# Changing a nanobody against a DUF2513 domain-containing protein

The target is a DUF2513 domain-containing protein from Bacillaceae.

Target sequence: MKREMDLIKTILLYLEANARPDKWIRGLNVEGYTEDQVYYHIKLLTETRLIEGRDAGIDQYFMWYASTLTWEGHEFLESIRNEAVWNKIQEIVKDKGGSISMEVLKSLAIKVSESLFLS

Starting nanobody, numbered sequentially along the chain: QVQLVESGGGSAQPGGSLRLSCAVSGSTDNIVAAGWFRQAPGKQRELVARIRRGNGSINYADSVKGRFTISRDNGWNTVYLQSNSLKPEDSAVYYCNVIVHDEELDLPLSYWGQGTQVTVSS

Folding the sequences together gives this model.
């Protein structure tokens, strides 16, 4: 299943606005994406420690619950909230054939944000 | 908590049809998905069809696409499997499955029926 950059940002913004520490968000739906795409991205964001998430799959039903952004998730979201930063990141990812690790992506967001901010 | 009772199984000739029904008793408000599995002797239980509550998306096993149709009533009190163009390979015990969110455990739970036999002559 392909990593979708716009879906990553959409999920992070949604959790910032709607998540609460004492509740799991279940059955998150994002227009234009399948449930499996959304759950896969919740899994990716959890594995890279940008959000608190939980595997809720059972009996061949793929499902993930999401909760709050982590501290690192908040910092990543702040870096990419600026459209110029986000557009630059997406151009760099595209130039590298769309295949960079989430760890590299996190470092890139910080560097691009600092470059635009400190010039 | 839910309980599931399947019906509509039986014998059919190749090319025939059967309509399986799964009666769901108990609270259905927390159902997230319902489906049908089957198990032939000496084989693993396999997913046949599943319908999700959210956007209503449906998954079929490749072996039944175009021949089987899953549906449900609006209240999720009954889940159906319309099984057309039956083949001897479709012979199995068919199980209804419902996945619910348990609000106390804050986790999904899976419920199964006892199964109904479908036998298609060779």

Every structure, gain, loss and neutral result described here is computed rather than measured.

## Trial 1: S110K

In the binder's CDR3 loop, S110 rests against target I58 and hydrogen-bonds to target D59. What happens when it becomes a long, positively charged lysine?

Predicted binding is greatly reduced, and no reliable bound arrangement emerges. Although lysine could in principle pair with aspartate, it is probably too large for this spot. The starting design remains the template, the design on which the next trial builds.

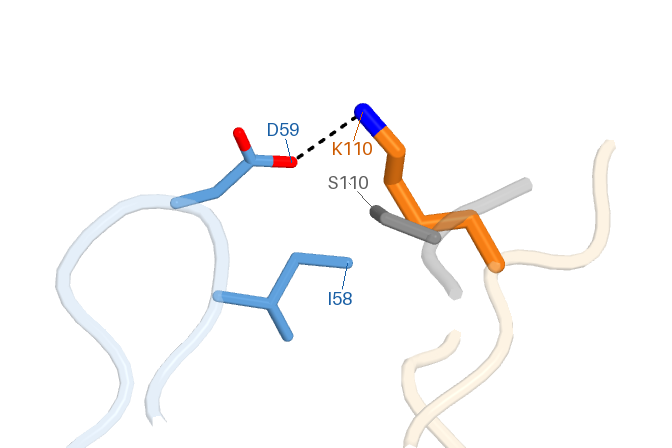
S110K beside target I58 and D59, with the old side chain in gray, the new one in orange and target residues in blue. Dashes in these pictures mark polar contacts in a single prediction; only those that persist from model to model count as bonds in the text.

## Trial 2: I99T and S110K

CDR3 residue I99 lies against target I58 and Y61. How does a smaller, polar threonine there fare alongside S110K, which replaces the serine bonded to target D59?

The pair ranks far worse than the template. The binder cannot be placed with confidence, and since S110K does that alone, the effect of I99T is unknown.

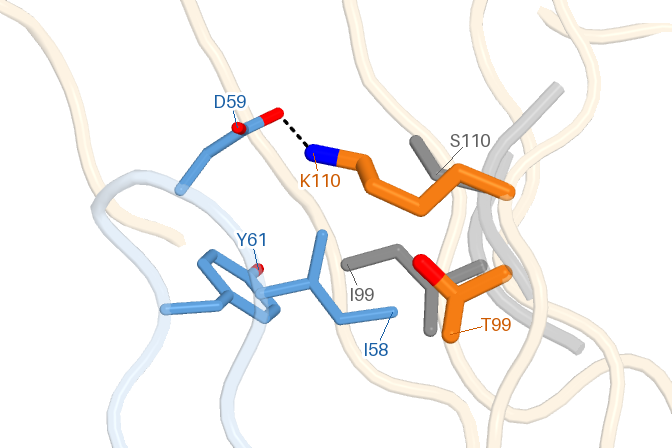
I99T and S110K with target I58, D59 and Y61.

## Trial 3: V32R and D106N

V32 in CDR1 touches target M63. D106 in CDR3 lies against and hydrogen-bonds to target W24, while its backbone bonds to target R54. What follows from adding a positive charge at 32 and removing the negative one at 106?

The calculation disfavors the pair and yields no trustworthy complex. Arginine may crowd its neighbors, or asparagine may accept a hydrogen bond less well than aspartate, but the trial cannot separate these possibilities.

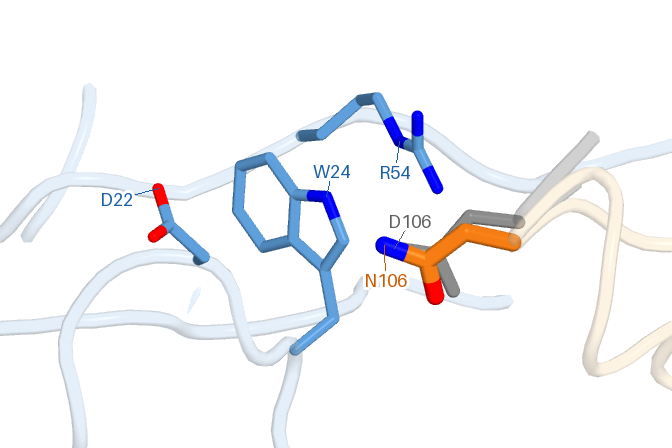
D106N with target D22, W24 and R54.

## Trial 4: L107E

L107 in CDR3 only grazes target R54 and Y65. What does an acidic glutamate do in its place?

Predicted binding is improved, and L107E enters the template. The glutamate forms a salt bridge with target R54. Elsewhere, binder F37 and the backbone of binder G35 engage target Y61 as binder R52 leaves it, and binder R50 trades its bond to the target D59 backbone for a salt bridge with target D36. The gain may come from the new charge pair, this wider adjustment, or both.

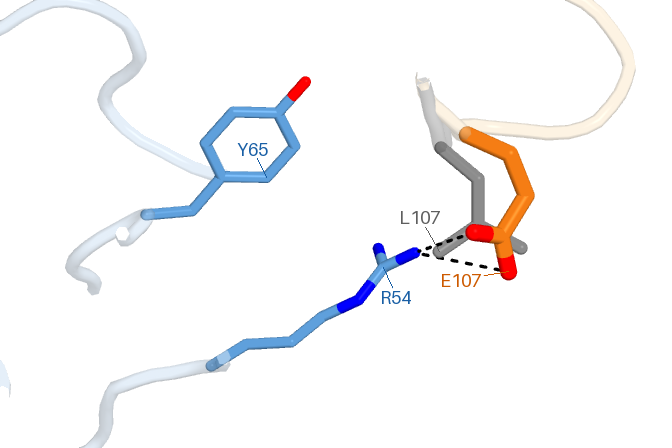
L107E with target R54 and Y65.

## Trial 5: H101I and D102N

In CDR3, H101 touches and hydrogen-bonds to target R26 and Y65, while D102 has no lasting target contact. How do a hydrophobic isoleucine and a neutral asparagine compare?

They rank better, and both join the template. I101 lies against target R26, N102 brushes it, and the backbone of binder L105 now hydrogen-bonds to it. The histidine's hydrogen bonds disappear, as does the salt bridge from binder R52 to target E35. The loop may settle better around target R26, though neither change can be credited alone.

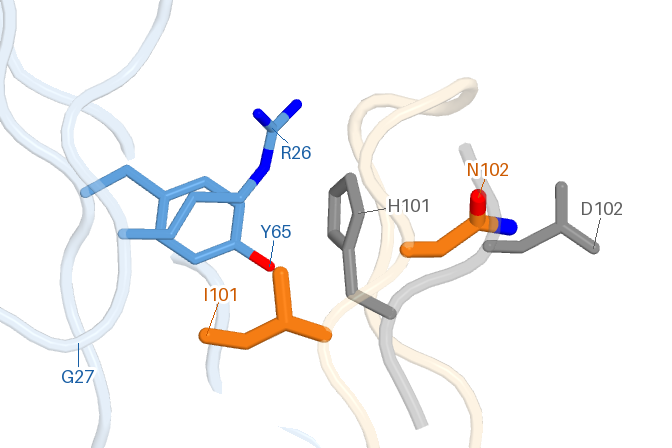
H101I and D102N with target R26, G27 and Y65.

## Trial 6: N97V and D106L

Binder N97 touches and hydrogen-bonds to target Y61, and binder D106 hydrogen-bonds to target W24. What if both CDR3 residues become hydrophobic?

The result is a predicted loss. V97 scarcely reaches target Y61, while L106 lies against target W24, R54 and Y65. The added nonpolar contact apparently fails to repay the lost hydrogen bonds, although either change could be responsible.

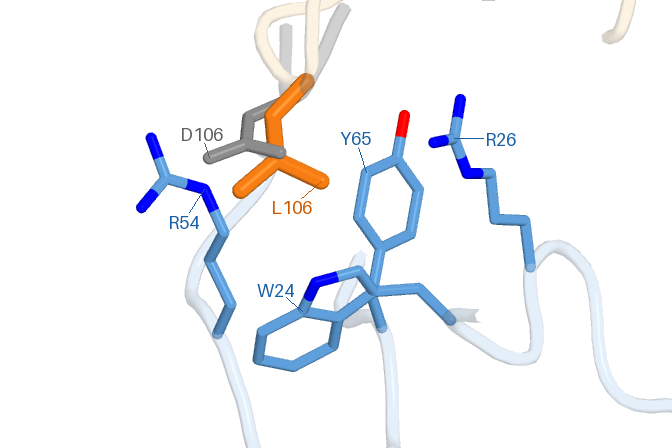
D106L with target W24, R26, R54 and Y65.

## Trial 7: D106Q

Glutamine is polar like aspartate, but longer and uncharged. How does it fare in place of binder D106, the hydrogen-bond partner of target W24?

The change is predicted to be very damaging. Q106 loses that bond, leans on target R26 and bonds through its backbone to target Y65. Binder G35 and F37 also release target Y61. Together with the asparagine and leucine trials, this suggests that a short carboxylate best suits the tryptophan's ring NH.

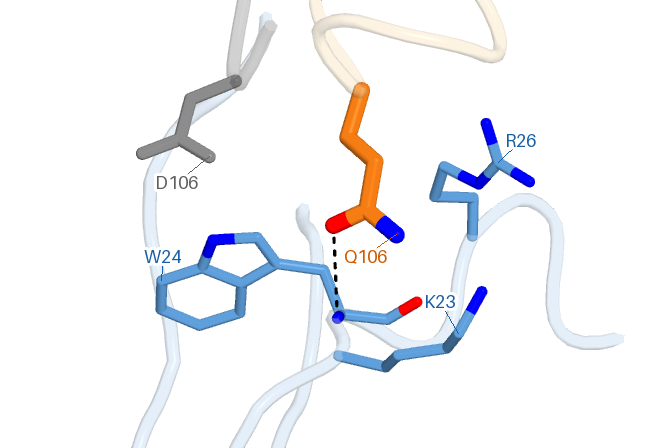
D106Q with target K23, W24 and R26, the old binder laid onto the new pose.

## Trial 8: P108I

P108 in CDR3 nestles against target A56, I58 and M63. What does isoleucine do on this hydrophobic patch?

It is strongly disfavored by the calculation. No dependable complex is available to explain why, but proline's compact ring and restricted backbone may shape the loop in a way that hydrophobicity alone cannot.

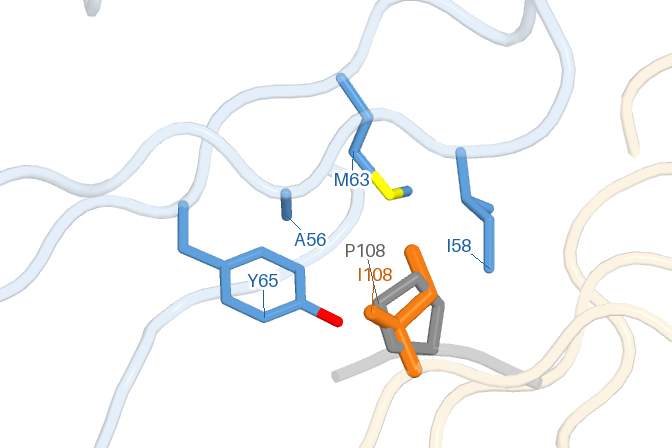
P108I with target A56, I58, M63 and Y65.

## Trial 9: I101Q and L105W

Target R26 meets both the side chain of binder I101 and the backbone of binder L105. What comes of a polar glutamine at 101 and a bulky tryptophan at 105?

Predicted binding is reduced. Q101 touches target R26 and Y65 and hydrogen-bonds to the latter, W105 keeps the backbone bond, and binder E103 adds its own to target R26. These richer contacts do not explain the loss.

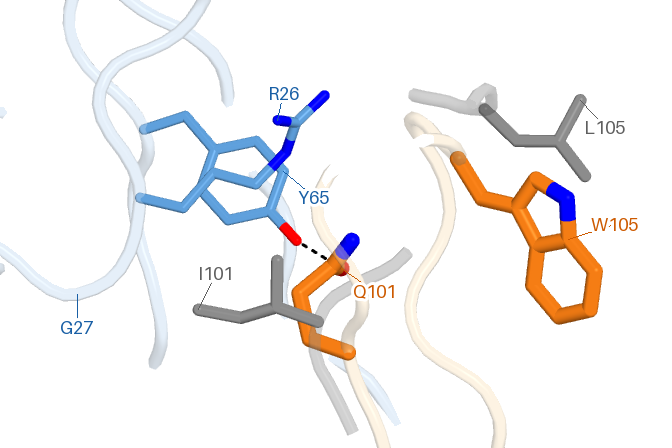
I101Q and L105W with target R26, G27 and Y65.

## Trial 10: I101P

Binder I101 rests on target R26. How does proline, also nonpolar but more rigid, serve there?

It brings a large predicted loss. P101 only skims target R26, M63 and Y65, and target Y61 exchanges binder G35 and F37 for binder V32 and R52. Proline probably offers too little reach and may distort the loop.

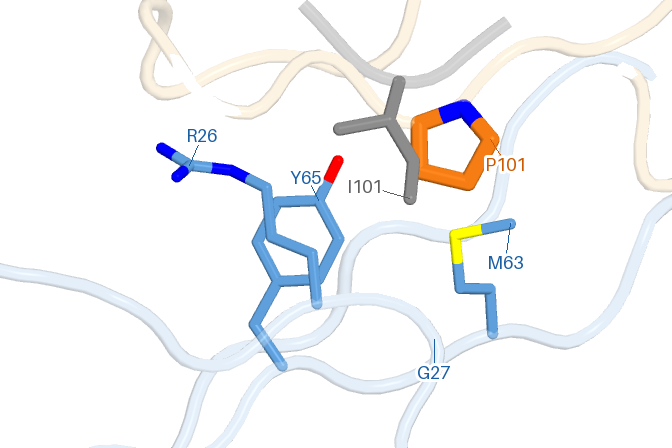
I101P with target R26, G27, M63 and Y65.

## Trial 11: I99M

Binder I99 contacts target I58 and Y61. What is the effect of a longer, unbranched methionine?

The design ranks far worse. M99 keeps both neighbors and also reaches target M63, but binder P108 loses its contact with that residue. The flexible methionine may intrude on packing that the branched isoleucine leaves intact.

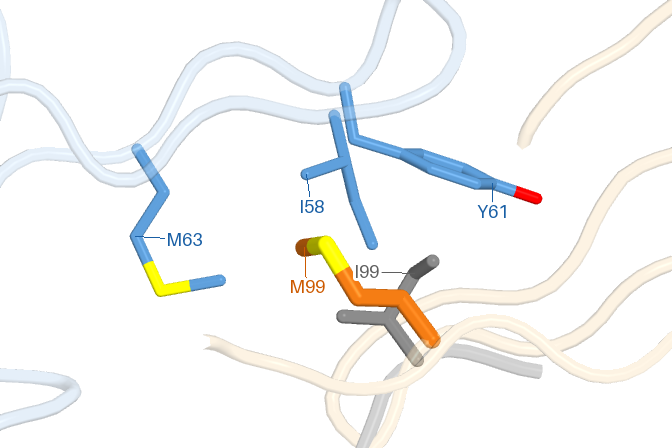
I99M with target I58, Y61 and M63.

## Trial 12: I101K and S110E

Binder I101 touches target R26, and binder S110 meets target I58 and D59. What happens when these binder positions become lysine and glutamate?

Predicted binding is sharply reduced, with no convincing placement of the binder. Each change would put a long side chain near a like charge, lysine by target R26 and glutamate by target D59. Repulsion or crowding at either site is plausible.

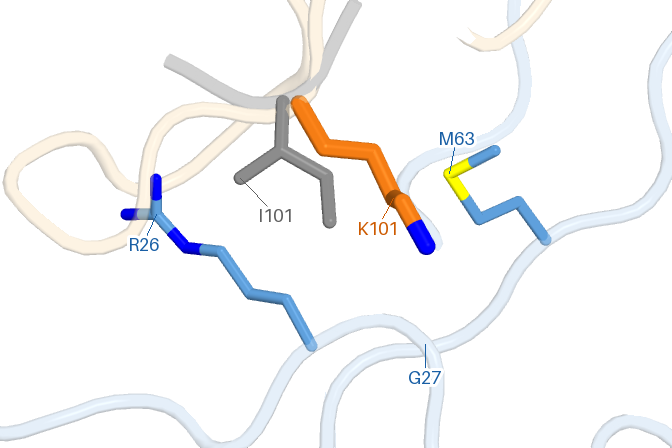
I101K with target R26, G27 and M63.

## Trial 13: V32Y and S57G

In the template, binder V32 makes only faint contact with target M63, as does CDR2 residue S57 with target E35. What follows from enlarging the first and removing the second's side chain?

The pair is predicted to be damaging. Y32 lies against target M63 and hydrogen-bonds to target E35 and Y39, while G57 has no stable partner. Binder R52 regains its salt bridge with target E35, but binder N55 loses its bond to the target Y33 backbone. That loss, or a looser CDR2, may outweigh the additions.

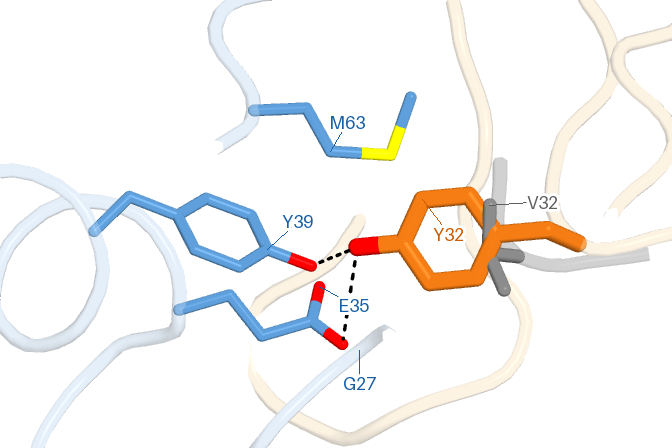
V32Y with target G27, E35, Y39 and M63.

## Trial 14: G54E and S110G

The backbone of G54 in CDR2 hydrogen-bonds to target E35, and binder S110 touches target I58 and bonds to target D59. What if 54 gains an acidic side chain while 110 becomes glycine?

Predicted binding is essentially unchanged, and the template stays as it is. E54 lies against target E35 and bonds to its backbone, but brings like charges together. G110 hardly touches its former partners. Unless the changes offset each other, small size seems to matter more at 110 than the hydrogen bond.

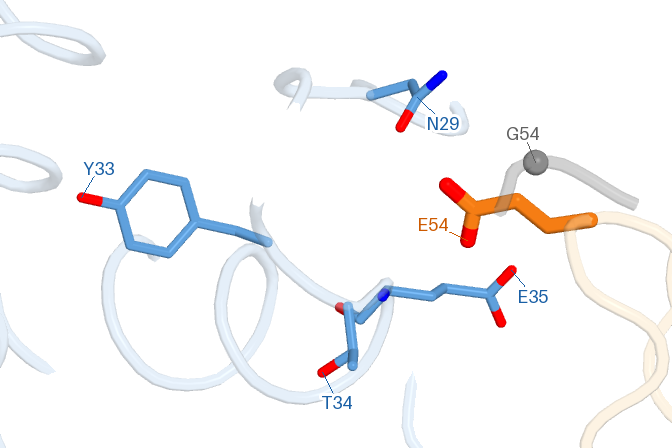
G54E with target N29, Y33, T34 and E35.

## Trial 15: I101W

Binder I101 offers target R26 a compact hydrophobic surface. How does a broad aromatic ring compare?

Tryptophan ranks worse. It contacts target R26 and Y65, but the backbone bond from binder L105 to target R26 disappears. Its bulk probably disturbs the loop's fit around the arginine.

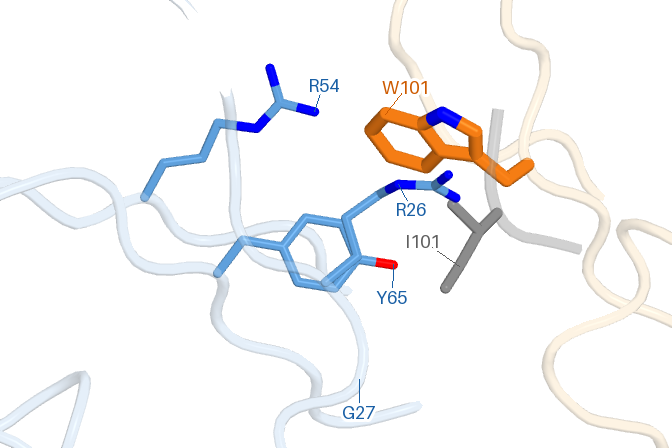
I101W with target R26, G27, R54 and Y65.

## Trial 16: R50L and R52N

Both CDR2 arginines form salt bridges with target D36. R50 also touches target Y61 and bonds to the target Q60 backbone, while R52 touches target E35 and Y39 and bonds to the target F62 backbone. What do shorter, neutral residues do here?

The calculation strongly disfavors them. L50 keeps only the contact with target Y61, and N52 hydrogen-bonds to target Y39. The binder shifts, bringing CDR1 onto target R26 and taking its A33, G35 and F37 off target Y61. At least one arginine probably helps set the orientation.

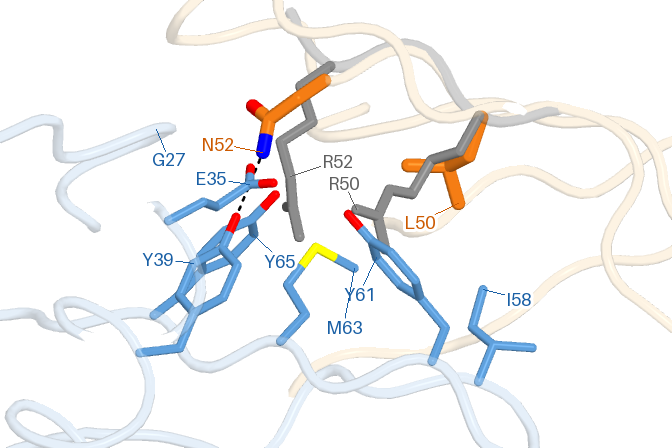
R50L and R52N with target E35, Y39, Y61 and nearby residues, the old binder laid onto the new pose.

## Trial 17: R52P and E107R

Binder R52 pairs with target D36 and contacts target E35, Y39 and F62. Binder E107 now only grazes target R54 and Y65. What results from proline at 52 and a charge reversal at 107?

The pair is predicted to be advantageous and enters the template. P52 just brushes target E35, and R107 just brushes target Y65. Binder V32 gains contact with target Y61, binder F37 moves from there to target D59, and binder R50 regains its bond to that aspartate's backbone. The backbone bonds of binder G35 and G54 are lost.

The new side chains' contacts do not explain the gain, which may reflect a resettled interface. Since R52 is dispensable here, R50L becomes the likelier, though unproven, cause of the previous trial's loss.

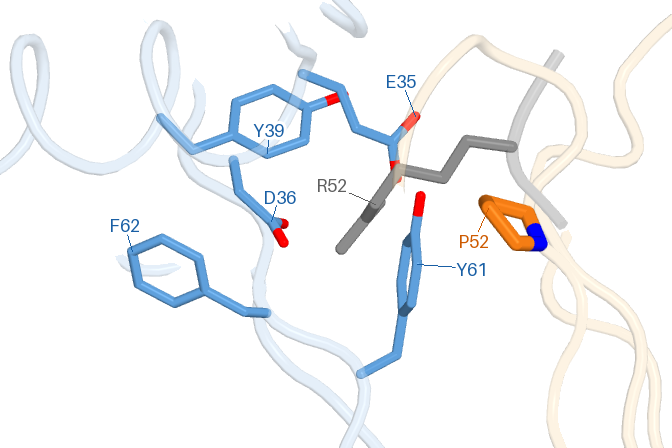
R52P with target E35, D36, Y39, Y61 and F62.

## The design with R52P, H101I, D102N and L107R

Trial 17 gives the best design overall. It ranks far better than the start, and its interface is predicted with moderate confidence.

Final sequence: QVQLVESGGGSAQPGGSLRLSCAVSGSTDNIVAAGWFRQAPGKQRELVARIPRGNGSINYADSVKGRFTISRDNGWNTVYLQSNSLKPEDSAVYYCNVIVINEELDRPLSYWGQGTQVTVSS

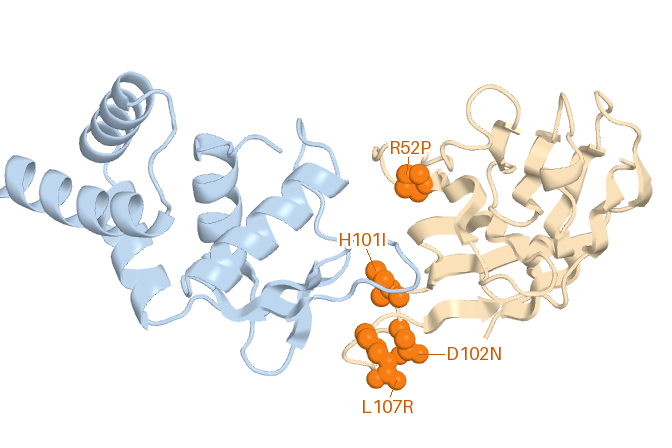
The whole final complex, with the target in pale blue, the binder in pale orange and side chains that differ from the start as orange spheres.

## What the predictions favor against this target

The predictions favor compact nonpolar side chains over target A56, I58, Y61, M63 and Y65. Binder V32, A33, I99 and P108 cover this surface, and shape appears critical, since even hydrophobic replacements at 99 and 108 bring large predicted losses.

At target R26, they favor isoleucine at binder position 101, with the backbones of binder N102, E103 and L105 supplying hydrogen bonds. Aspartate is preferred at 106, facing target W24, and a small residue at 110, beside target I58 and D59. Binder framework residues F37 and W112 also rest on target D59. In CDR2, R50 holds the target backbone at D59 and Q60, and N55 holds it at Y33 and E35. Binder positions 52 and 107 need not form salt bridges.

The calculations argue against long charged residues at 110, proline or tryptophan at 101, neutral replacements at 106, and removing R50 and R52 together. They favor preserving the fit of CDR3 over simply adding contacts.